The binder covers a patch on a helix-turn-helix domain-containing protein from Leifsonia, made of two helices and a nearby stretch of strand and loop.

Target: MRSFLSVNEAADELRVQPRTVRDYIRSGRLAATRIGKQYRIRVEDLRLLTGAPASAPTTVAGDGAATTATVILDIDAHDSSIAERLTTLVTAQGFVSGVDAHLSRAAGSRTLRVILSGSAGSVLEAASTIHRAVEAIHA

Starting binder, an 85-residue minibinder: SSELERVADRLAEEFAKGKKKVPVTIEGEEHEIELEADKEEKHYYLYIDDKPVFRAPAENHGAEDIKALMAQLPGIYDFYKVKNQ

Predicted complex (target, then binder):
């Protein structure tokens, strides 16, 4: 299920021009993640903007979502090649979703620990994607 | 895996020559891989079929940075497949 909108899609939802959406992002009224040439705007953050009158910008707009989550995934990465692929994949997912992703592995451990934190919607989606990728990579 | 390694090597060579978009075939599927430099933020961005899939640090945007990014192609493609299947 899609959690993000482009600037143009957000502008359509808000019934404003795209430059107005970029102004909201620049001013901190609307949280967004820059992905290459494009912004991605969480649907949750757009809802916060439209659900609350635009009378009070927040300094933690994206991180101030009503529900936050932390998910810990302990993934079997007994092969160093698999560990590298999983690390790259988790990094890609964190980039695309905008969640904080921390990876660790204890010395001698074959377990890759992934800690995801952020808005609940984004974290749960990221965790689901990572889980599906893990299933696809191993037998 | 050797297919993805060969594709990564070709991409690294083409991007180092200054190409921005390179068509490839991976697992029987045709794709267009695009590399974008962001010199202000000191990153490379990678796109597969116009979808952003990865951001990597790039100190100098040189061949070393490109080669390091392309070495990660197997995991990037794993992610791409899950997001688009």
């Amino acid at each position: 299920m899609r959690s993000f909108l482009s600037v143009n899609e957000a502008a359509d939802e808000l019934r404003v021009q795209p430059r107005t959406v970029r102004d909201y992002i620049r001013s901190g009224r609307l949280a967004a993640t820059r992905i290459g040439k494009q912004y991605r705007i969480r649907v949750e953050d757009l809802r916060l903007l439209t659900g609350a009158p635009a009378s009070a910008p927040t300094t933690v707009a994206g991180d101030g979502a009503a529900t936050t989550a932390t998910v810990i995934l302990d993934i079997d990465a007994h092969d160093s090649s698999i560990a590298e692929r999983l690390t790259t994949l988790v990094t890609a997912q964190g980039f695309v979703s905008g969640v904080d992703a921390h990876l660790s592995r204890a010395a001698g451990s074959r377990t890759l620990r992934v800690i995801l934190s952020g808005s609940a919607g984004s974290v749960l989606e990221a965790a689901s994607t990572i889980h599906r990728a893990v299933e696809a990579i191993h037998a | 895996s050797s297919e993805l390694e060969r594709v990564a090597d070709r991409l690294a060579e083409e991007f180092a020559k200054g190409k921005k978009k390179v068509p490839v075939t991976i697992e029987g599927e045709e794709h267009e891989i695009e590399l974008e430099a962001d010199k202000e933020e000191k990153h490379y961005y990678l796109y597969i079929d116009d979808k952003p899939v990865f951001r990597a640090p790039a100190e100098n945007h040189g061949a070393e940075d490109i080669k390091a990014l392309m070495a990660q192609l197997p995991g990037i493609y794993d992610f791409y497949k899950v997001k688009n299947q």

One target helix presents Arg85, Thr88, Leu89, Ala92, Phe95 and Val96, another presents Thr129, Arg132 and Ile137, and the strand and loop supply Ile35 to Gln38. The binder meets them with its sheet and second helix. All structures and binding effects here come from computer predictions, not measurements. Each mutant is built from, and compared with, the best design so far, called the incumbent. Mutations are always in the binder.

## Mutant 1

Problem: What follows from changing glutamate 36 to tyrosine, in strand 2?

Solution: The mutation is predicted to be harmless, and the incumbent stays. Glu36 lies against the target's Lys37. Tyrosine keeps that contact, reaches Gly36 and hydrogen bonds to target Arg34. The added contacts bring no clear benefit, perhaps because a negative charge beside lysine is surrendered.

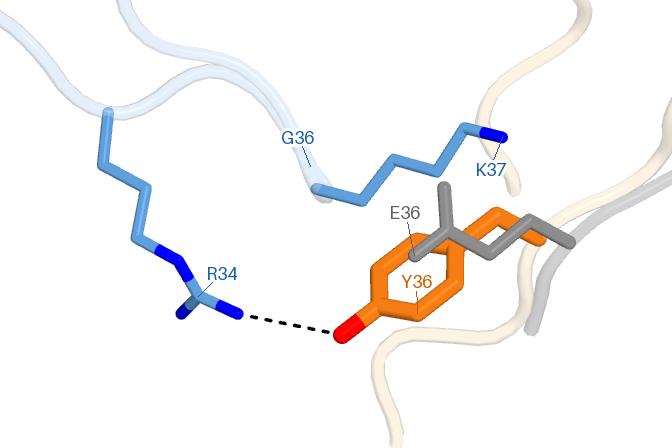
Glutamate 36 to tyrosine beside target Arg34, Gly36 and Lys37, with the old side chain gray, the new one orange and target residues blue. In every panel, a dashed line is a polar contact in that particular model; the discussion ignores those that don't recur across predictions.

## Mutant 2

Problem: How does the binder fare with histidine 43 to methionine in strand 3 and lysine 83 to isoleucine in helix 2?

Solution: Predicted affinity holds level, and neither mutation is kept. Position 43 has no lasting target contact either way. Lys83 only grazes the target's Gln93, Glu125 and Thr129, and isoleucine grazes Thr129 alone. Binder Val82 loses a backbone hydrogen bond to target Arg132, apparently at little cost.

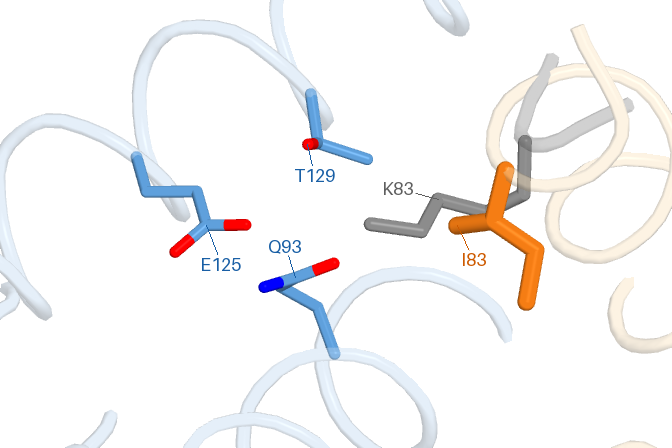
Lysine 83 to isoleucine near target Gln93, Glu125 and Thr129.

## Mutant 3

Problem: What happens when helix 2 takes aspartate 78 to glutamate and phenylalanine 79 to tyrosine?

Solution: The pair is predicted to be severely damaging and is dropped. Asp78 forms a salt bridge with the target's Arg85 and touches Ile137, while Phe79 rests on Leu89, Ala92, Gln93 and Val96. The mutant has no reliable placement. A longer acid could misalign the bridge, or a hydroxyl could disturb a largely nonpolar patch.

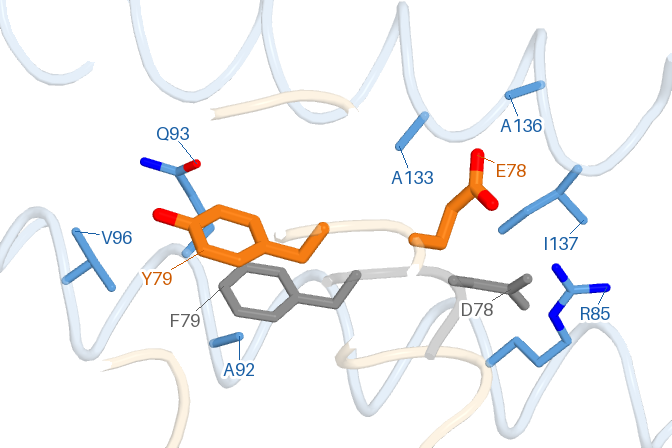
Aspartate 78 to glutamate and phenylalanine 79 to tyrosine among target Arg85, Ala92, Gln93, Val96 and Ile137.

## Mutant 4

Problem: What is the effect of glutamine 72 to arginine, in helix 2?

Solution: This is a predicted gain, and the mutant becomes the incumbent. Both side chains lie against the target's Thr88 and hydrogen bond to it, so the contacts do not explain the difference. Arginine's longer reach may allow a more comfortable bond.

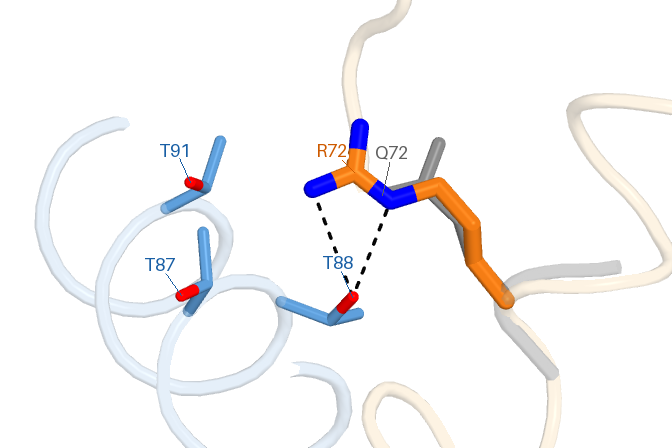
Glutamine 72 to arginine beside target Thr87, Thr88 and Thr91.

## Mutant 5

Problem: How does helix 2 respond to isoleucine 76 to tyrosine?

Solution: Predicted affinity falls sharply, so isoleucine stays. Ile76 sits against the target's Thr88, whereas the tyrosine mutant cannot be docked with confidence. A long aromatic side chain probably overfills a space suited to a compact, branched one.

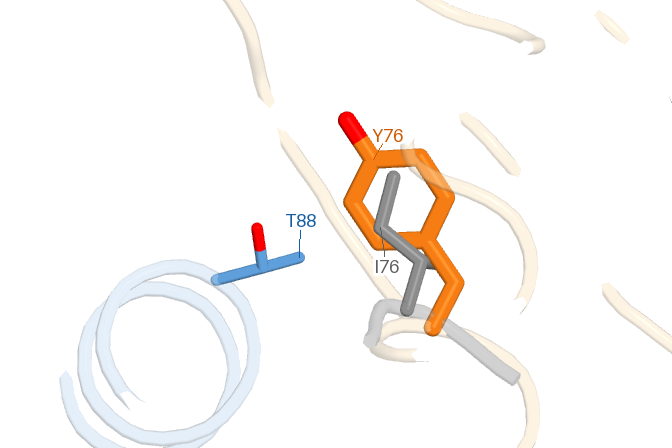
Isoleucine 76 to tyrosine next to target Thr88.

## Mutant 6

Problem: What comes of phenylalanine 54 to glutamine in strand 4, together with phenylalanine 79 to tyrosine?

Solution: A large predicted loss rules out the pair. Phe54 covers the target's Thr88, Thr91 and Ala92, and Phe79 covers the adjoining patch out to Val96. With both made more polar, the modelled complex becomes uncertain. Tyr79 has now appeared in two poor mutants, but never alone, so its share is unknown.

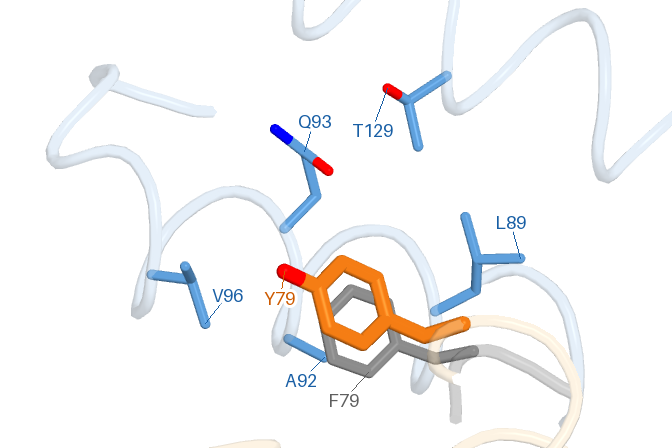
Phenylalanine 79 to tyrosine among target Leu89, Ala92, Gln93, Val96 and Thr129.

## Mutant 7

Problem: What does phenylalanine 54 to leucine do by itself?

Solution: It is predicted to be very harmful, and phenylalanine is retained. No dependable binding arrangement emerges, although leucine is also hydrophobic. The small side chains of the target's Thr88, Thr91 and Ala92 offer a shallow surface that probably needs a broad, flat ring to cover it.

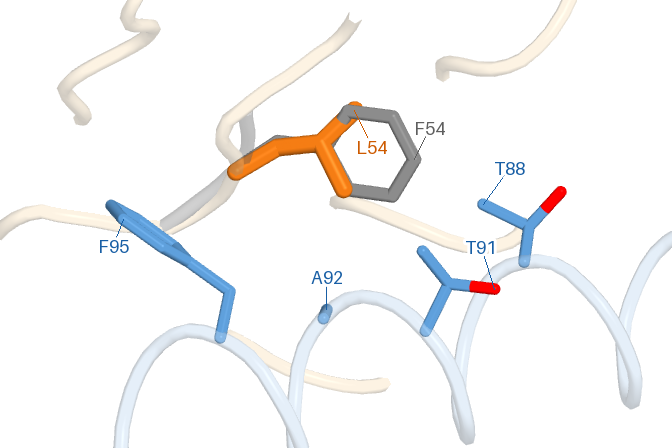
Phenylalanine 54 to leucine, overlaid on the incumbent's pose, with target Thr88, Thr91, Ala92 and Phe95.

## Mutant 8

Problem: Where do arginine 55 to glutamate in strand 4 and valine 82 to isoleucine in helix 2 leave the binder?

Solution: They are predicted to be tolerated, with no advance on the incumbent. Glu55 keeps arginine's contact with the target's Phe95 and adds a hydrogen bond to Gln38. Ile82, like valine, touches target Thr129, Arg132 and Ala133. Binder Glu34 and Tyr47 lose their bonds to target Lys37, but new salt bridges from the binder's strand 2 to target Arg19 and Arg22 may compensate.

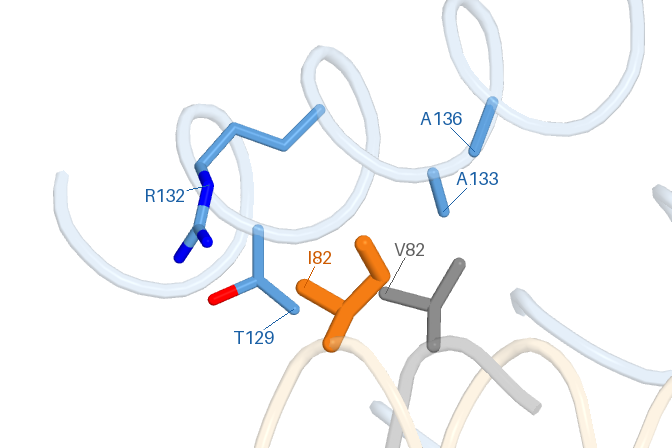
Valine 82 to isoleucine against target Thr129, Arg132, Ala133 and Ala136.

## Mutant 9

Problem: What results from arginine 55 to tyrosine combined with aspartate 78 to isoleucine?

Solution: The predicted loss is steep, and both are discarded. Arg55 normally leans on the target's Phe95, and Asp78 pairs with Arg85; the mutant's position on the target is unresolved. Isoleucine cannot form that salt bridge, a plausible cause, though tyrosine's bulk may also contribute.

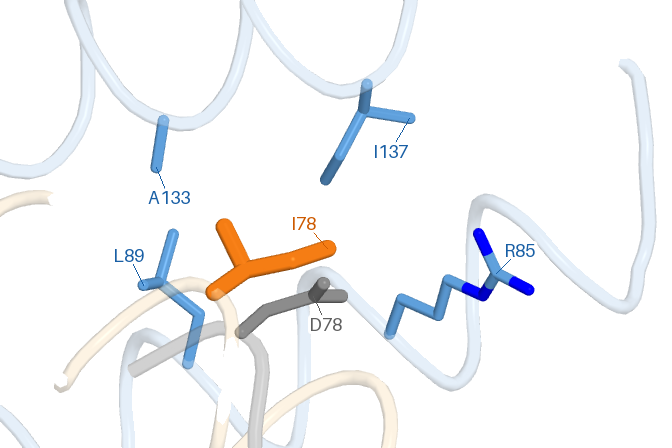
Aspartate 78 to isoleucine among target Arg85, Leu89, Ala133 and Ile137.

## Mutant 10

Problem: How do glutamate 36 to aspartate and, in helix 2, glycine 75 to leucine affect binding?

Solution: Together they are predicted to be highly damaging, and the incumbent stands. Glu36 touches the target's Lys37, and Gly75 lightly brushes Arg85, Thr88 and Leu89. No trustworthy complex is found for the mutant. Since position 36 accepted tyrosine, suspicion falls on leucine crowding a close approach between helices, though it is not tested alone.

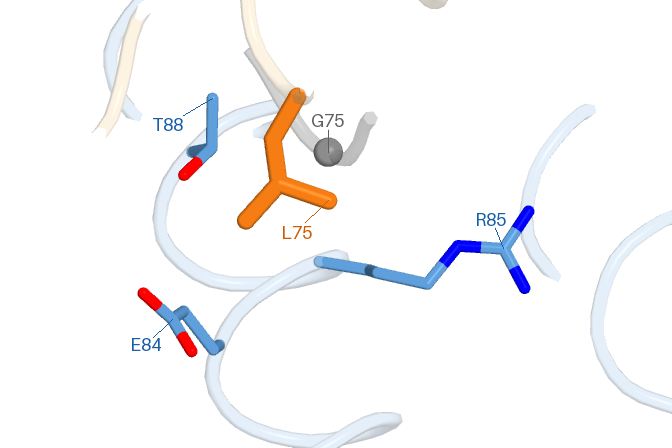
Glycine 75 to leucine facing target Glu84, Arg85 and Thr88.

## Mutant 11

Problem: What about aspartate 50 to alanine in a loop, with proline 74 to lysine in helix 2?

Solution: Predicted affinity is essentially unchanged, so neither is adopted. Alanine gives up a faint contact with the target's Gln38, while lysine lies against Arg85, which proline only skims. The binder shifts, losing bonds to target Lys37 as its Glu36 and Asp38 form salt bridges with target Arg26. These exchanges may cancel out.

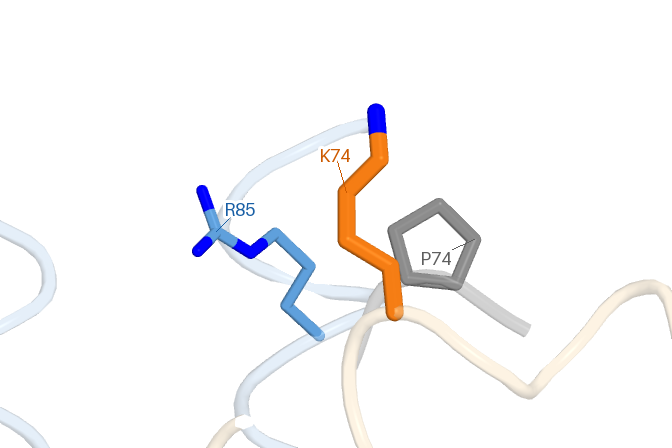
Proline 74 to lysine beside target Arg85.

## Mutant 12

Problem: What do glutamate 34 to arginine in strand 2 and arginine 55 to methionine do together?

Solution: They are predicted to be harmful and are set aside. Met55 touches the target's Ile35 and Arg40 as well as Phe95, but Arg34 cannot keep glutamate's salt bridge to target Lys37. The binder moves, and its Tyr47 also lets go of Lys37. Charge reversal beside that lysine is a likely contributor.

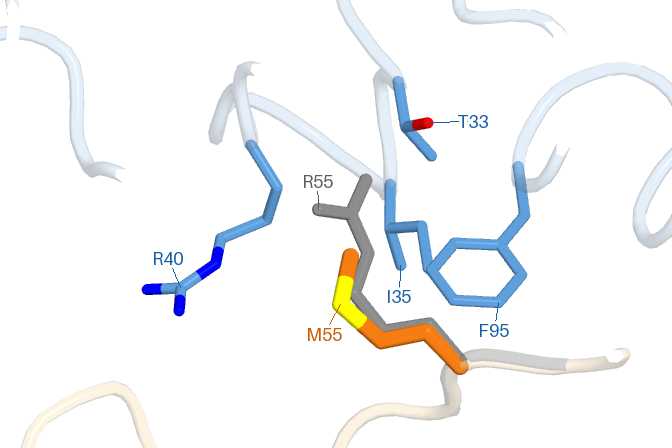
Arginine 55 to methionine, with the old binder overlaid on the new pose, near target Thr33, Ile35, Arg40 and Phe95.

## Mutant 13

Problem: How does the design take tyrosine 47 to threonine in strand 3 plus arginine 72 to threonine?

Solution: Predicted affinity falls a long way, and both original residues remain. Tyr47 rests on the target's Lys37 and hydrogen bonds to its backbone, while Arg72 bonds to Thr88. The mutant finds no convincing fit. Threonine may be too short for either job, but the two effects cannot be separated.

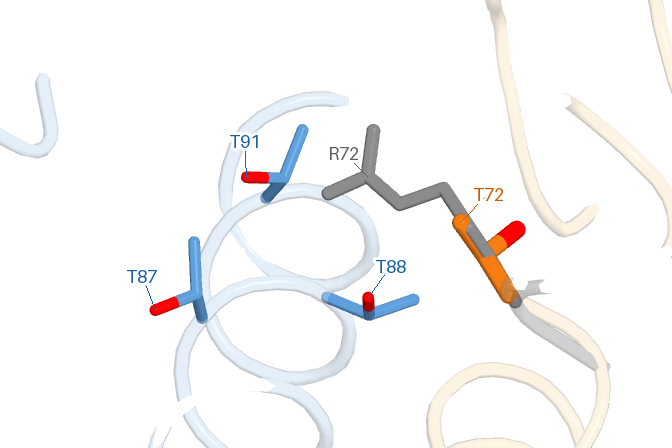
Arginine 72 to threonine beside target Thr87, Thr88 and Thr91.

## Mutant 14

Problem: What is the consequence of proline 74 to leucine alone?

Solution: It brings a large predicted loss and is rejected. Proline hardly meets the target's Arg85, yet with leucine the binder has no credible placement, so lost contacts explain little. Because lysine was tolerated here, a branched, greasy side chain may suit this charged spot less than a flexible polar one.

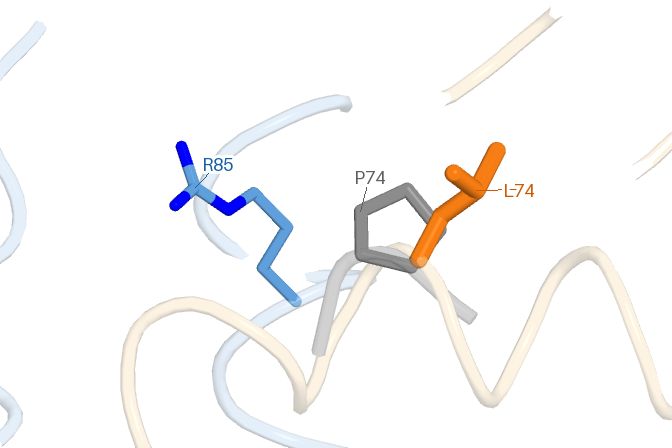
Proline 74 to leucine, overlaid on the incumbent's pose, beside target Arg85.

## Mutant 15

Problem: What happens with proline 74 to glutamate and lysine 83 to isoleucine?

Solution: The pair is predicted to be advantageous, and both enter the incumbent. Glu74 lies against the target's Arg85 and forms a salt bridge that proline cannot. Ile83 gives up the bridge to target Glu125 that lysine makes in the Arg72 design, and only brushes Thr129. Binder Ile76 also leaves target Thr88. Glu74 is the likelier source of the gain, since Ile83 appeared in a neutral mutant, but neither is isolated.

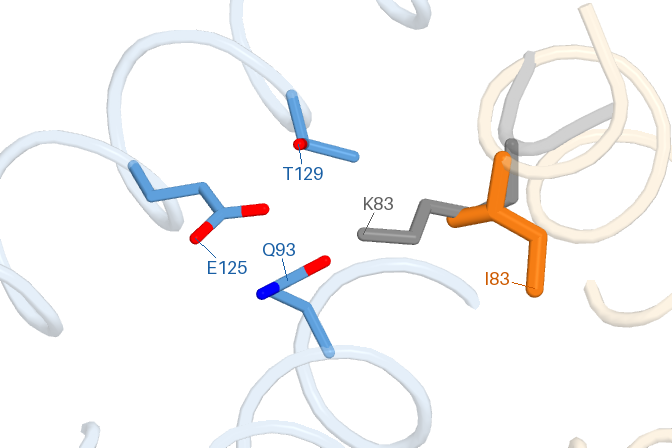
Lysine 83 to isoleucine near target Gln93, Glu125 and Thr129.

## Mutant 16

Problem: What follows from lysine 21 to arginine in strand 1 and phenylalanine 79 to methionine?

Solution: Predicted affinity rises, and both are carried forward. Position 21 remains a positive charge near the target's Lys37. Met79 keeps the contacts with target Ala92, Gln93 and Val96 but loses Leu89, and binder Ile76 regains target Thr88. Flexible methionine may let the helices settle together, although Arg21 could share the credit.

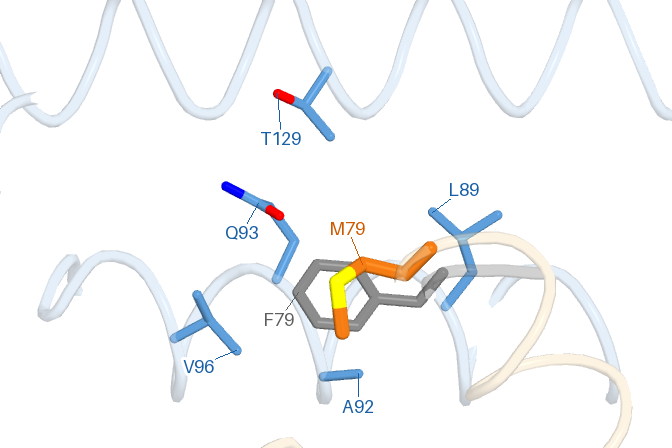
Phenylalanine 79 to methionine among target Leu89, Ala92, Gln93, Val96 and Thr129.

## Mutant 17

Problem: How does glutamate 34 to arginine fare alongside glutamine 85 to asparagine, at the binder's end?

Solution: The combination is predicted to be damaging and is not kept. Asn85 loses only a glancing contact with the target's Arg132. Arg34 again forfeits the salt bridge to target Lys37, and binder Glu36 loses its hydrogen bond to that residue's backbone. Two losses sharing Arg34 point toward the charge reversal, without proving it.

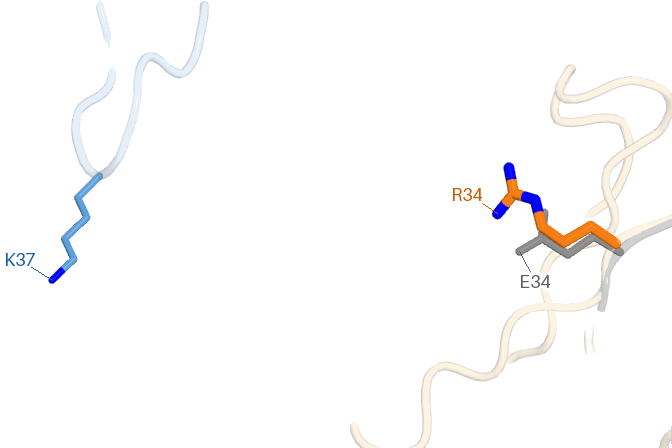
Glutamate 34 to arginine near target Lys37.

## What the predictions favor

The best design is mutant 16, which carries Arg21, Arg72, Glu74, Met79 and Ile83. Its modelled interface is confident, and its predicted gain over the start is large.

Final binder: SSELERVADRLAEEFAKGKKRVPVTIEGEEHEIELEADKEEKHYYLYIDDKPVFRAPAENHGAEDIKALMARLEGIYDMYKVINQ

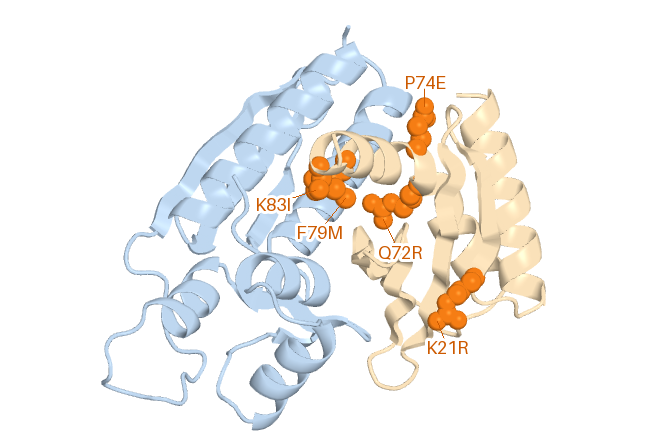
The whole final complex, with the target pale blue, the binder pale orange and side chains that differ from the start as orange spheres.

The predictions favor close, mostly nonpolar coverage of the target helix from Thr88 to Val96. The binder supplies an aromatic ring at 54, compact isoleucine at 76, methionine or phenylalanine at 79, and arginine at 72 to bond with Thr88. Binder Tyr45, Pro52 and Arg55 meet target Phe95, while binder Val82 covers the neighboring target helix.

Around this core, the models favor acids facing the target's positive charges: binder Glu74 and Asp78 at Arg85, and binder Glu34 at Lys37, whose backbone is held by binder Glu36 and Tyr47. Binder positions 36, 43, 50, 55, 82 and 83 each accept some variation.

The clearest things to avoid are leucine at 54 or 74 and tyrosine at 76, each predicted to be very harmful alone. Paired mutations also argue, less firmly, against arginine at 34, bulk at 75, tyrosine at 79, threonine at 47 or 72, and replacing Asp78.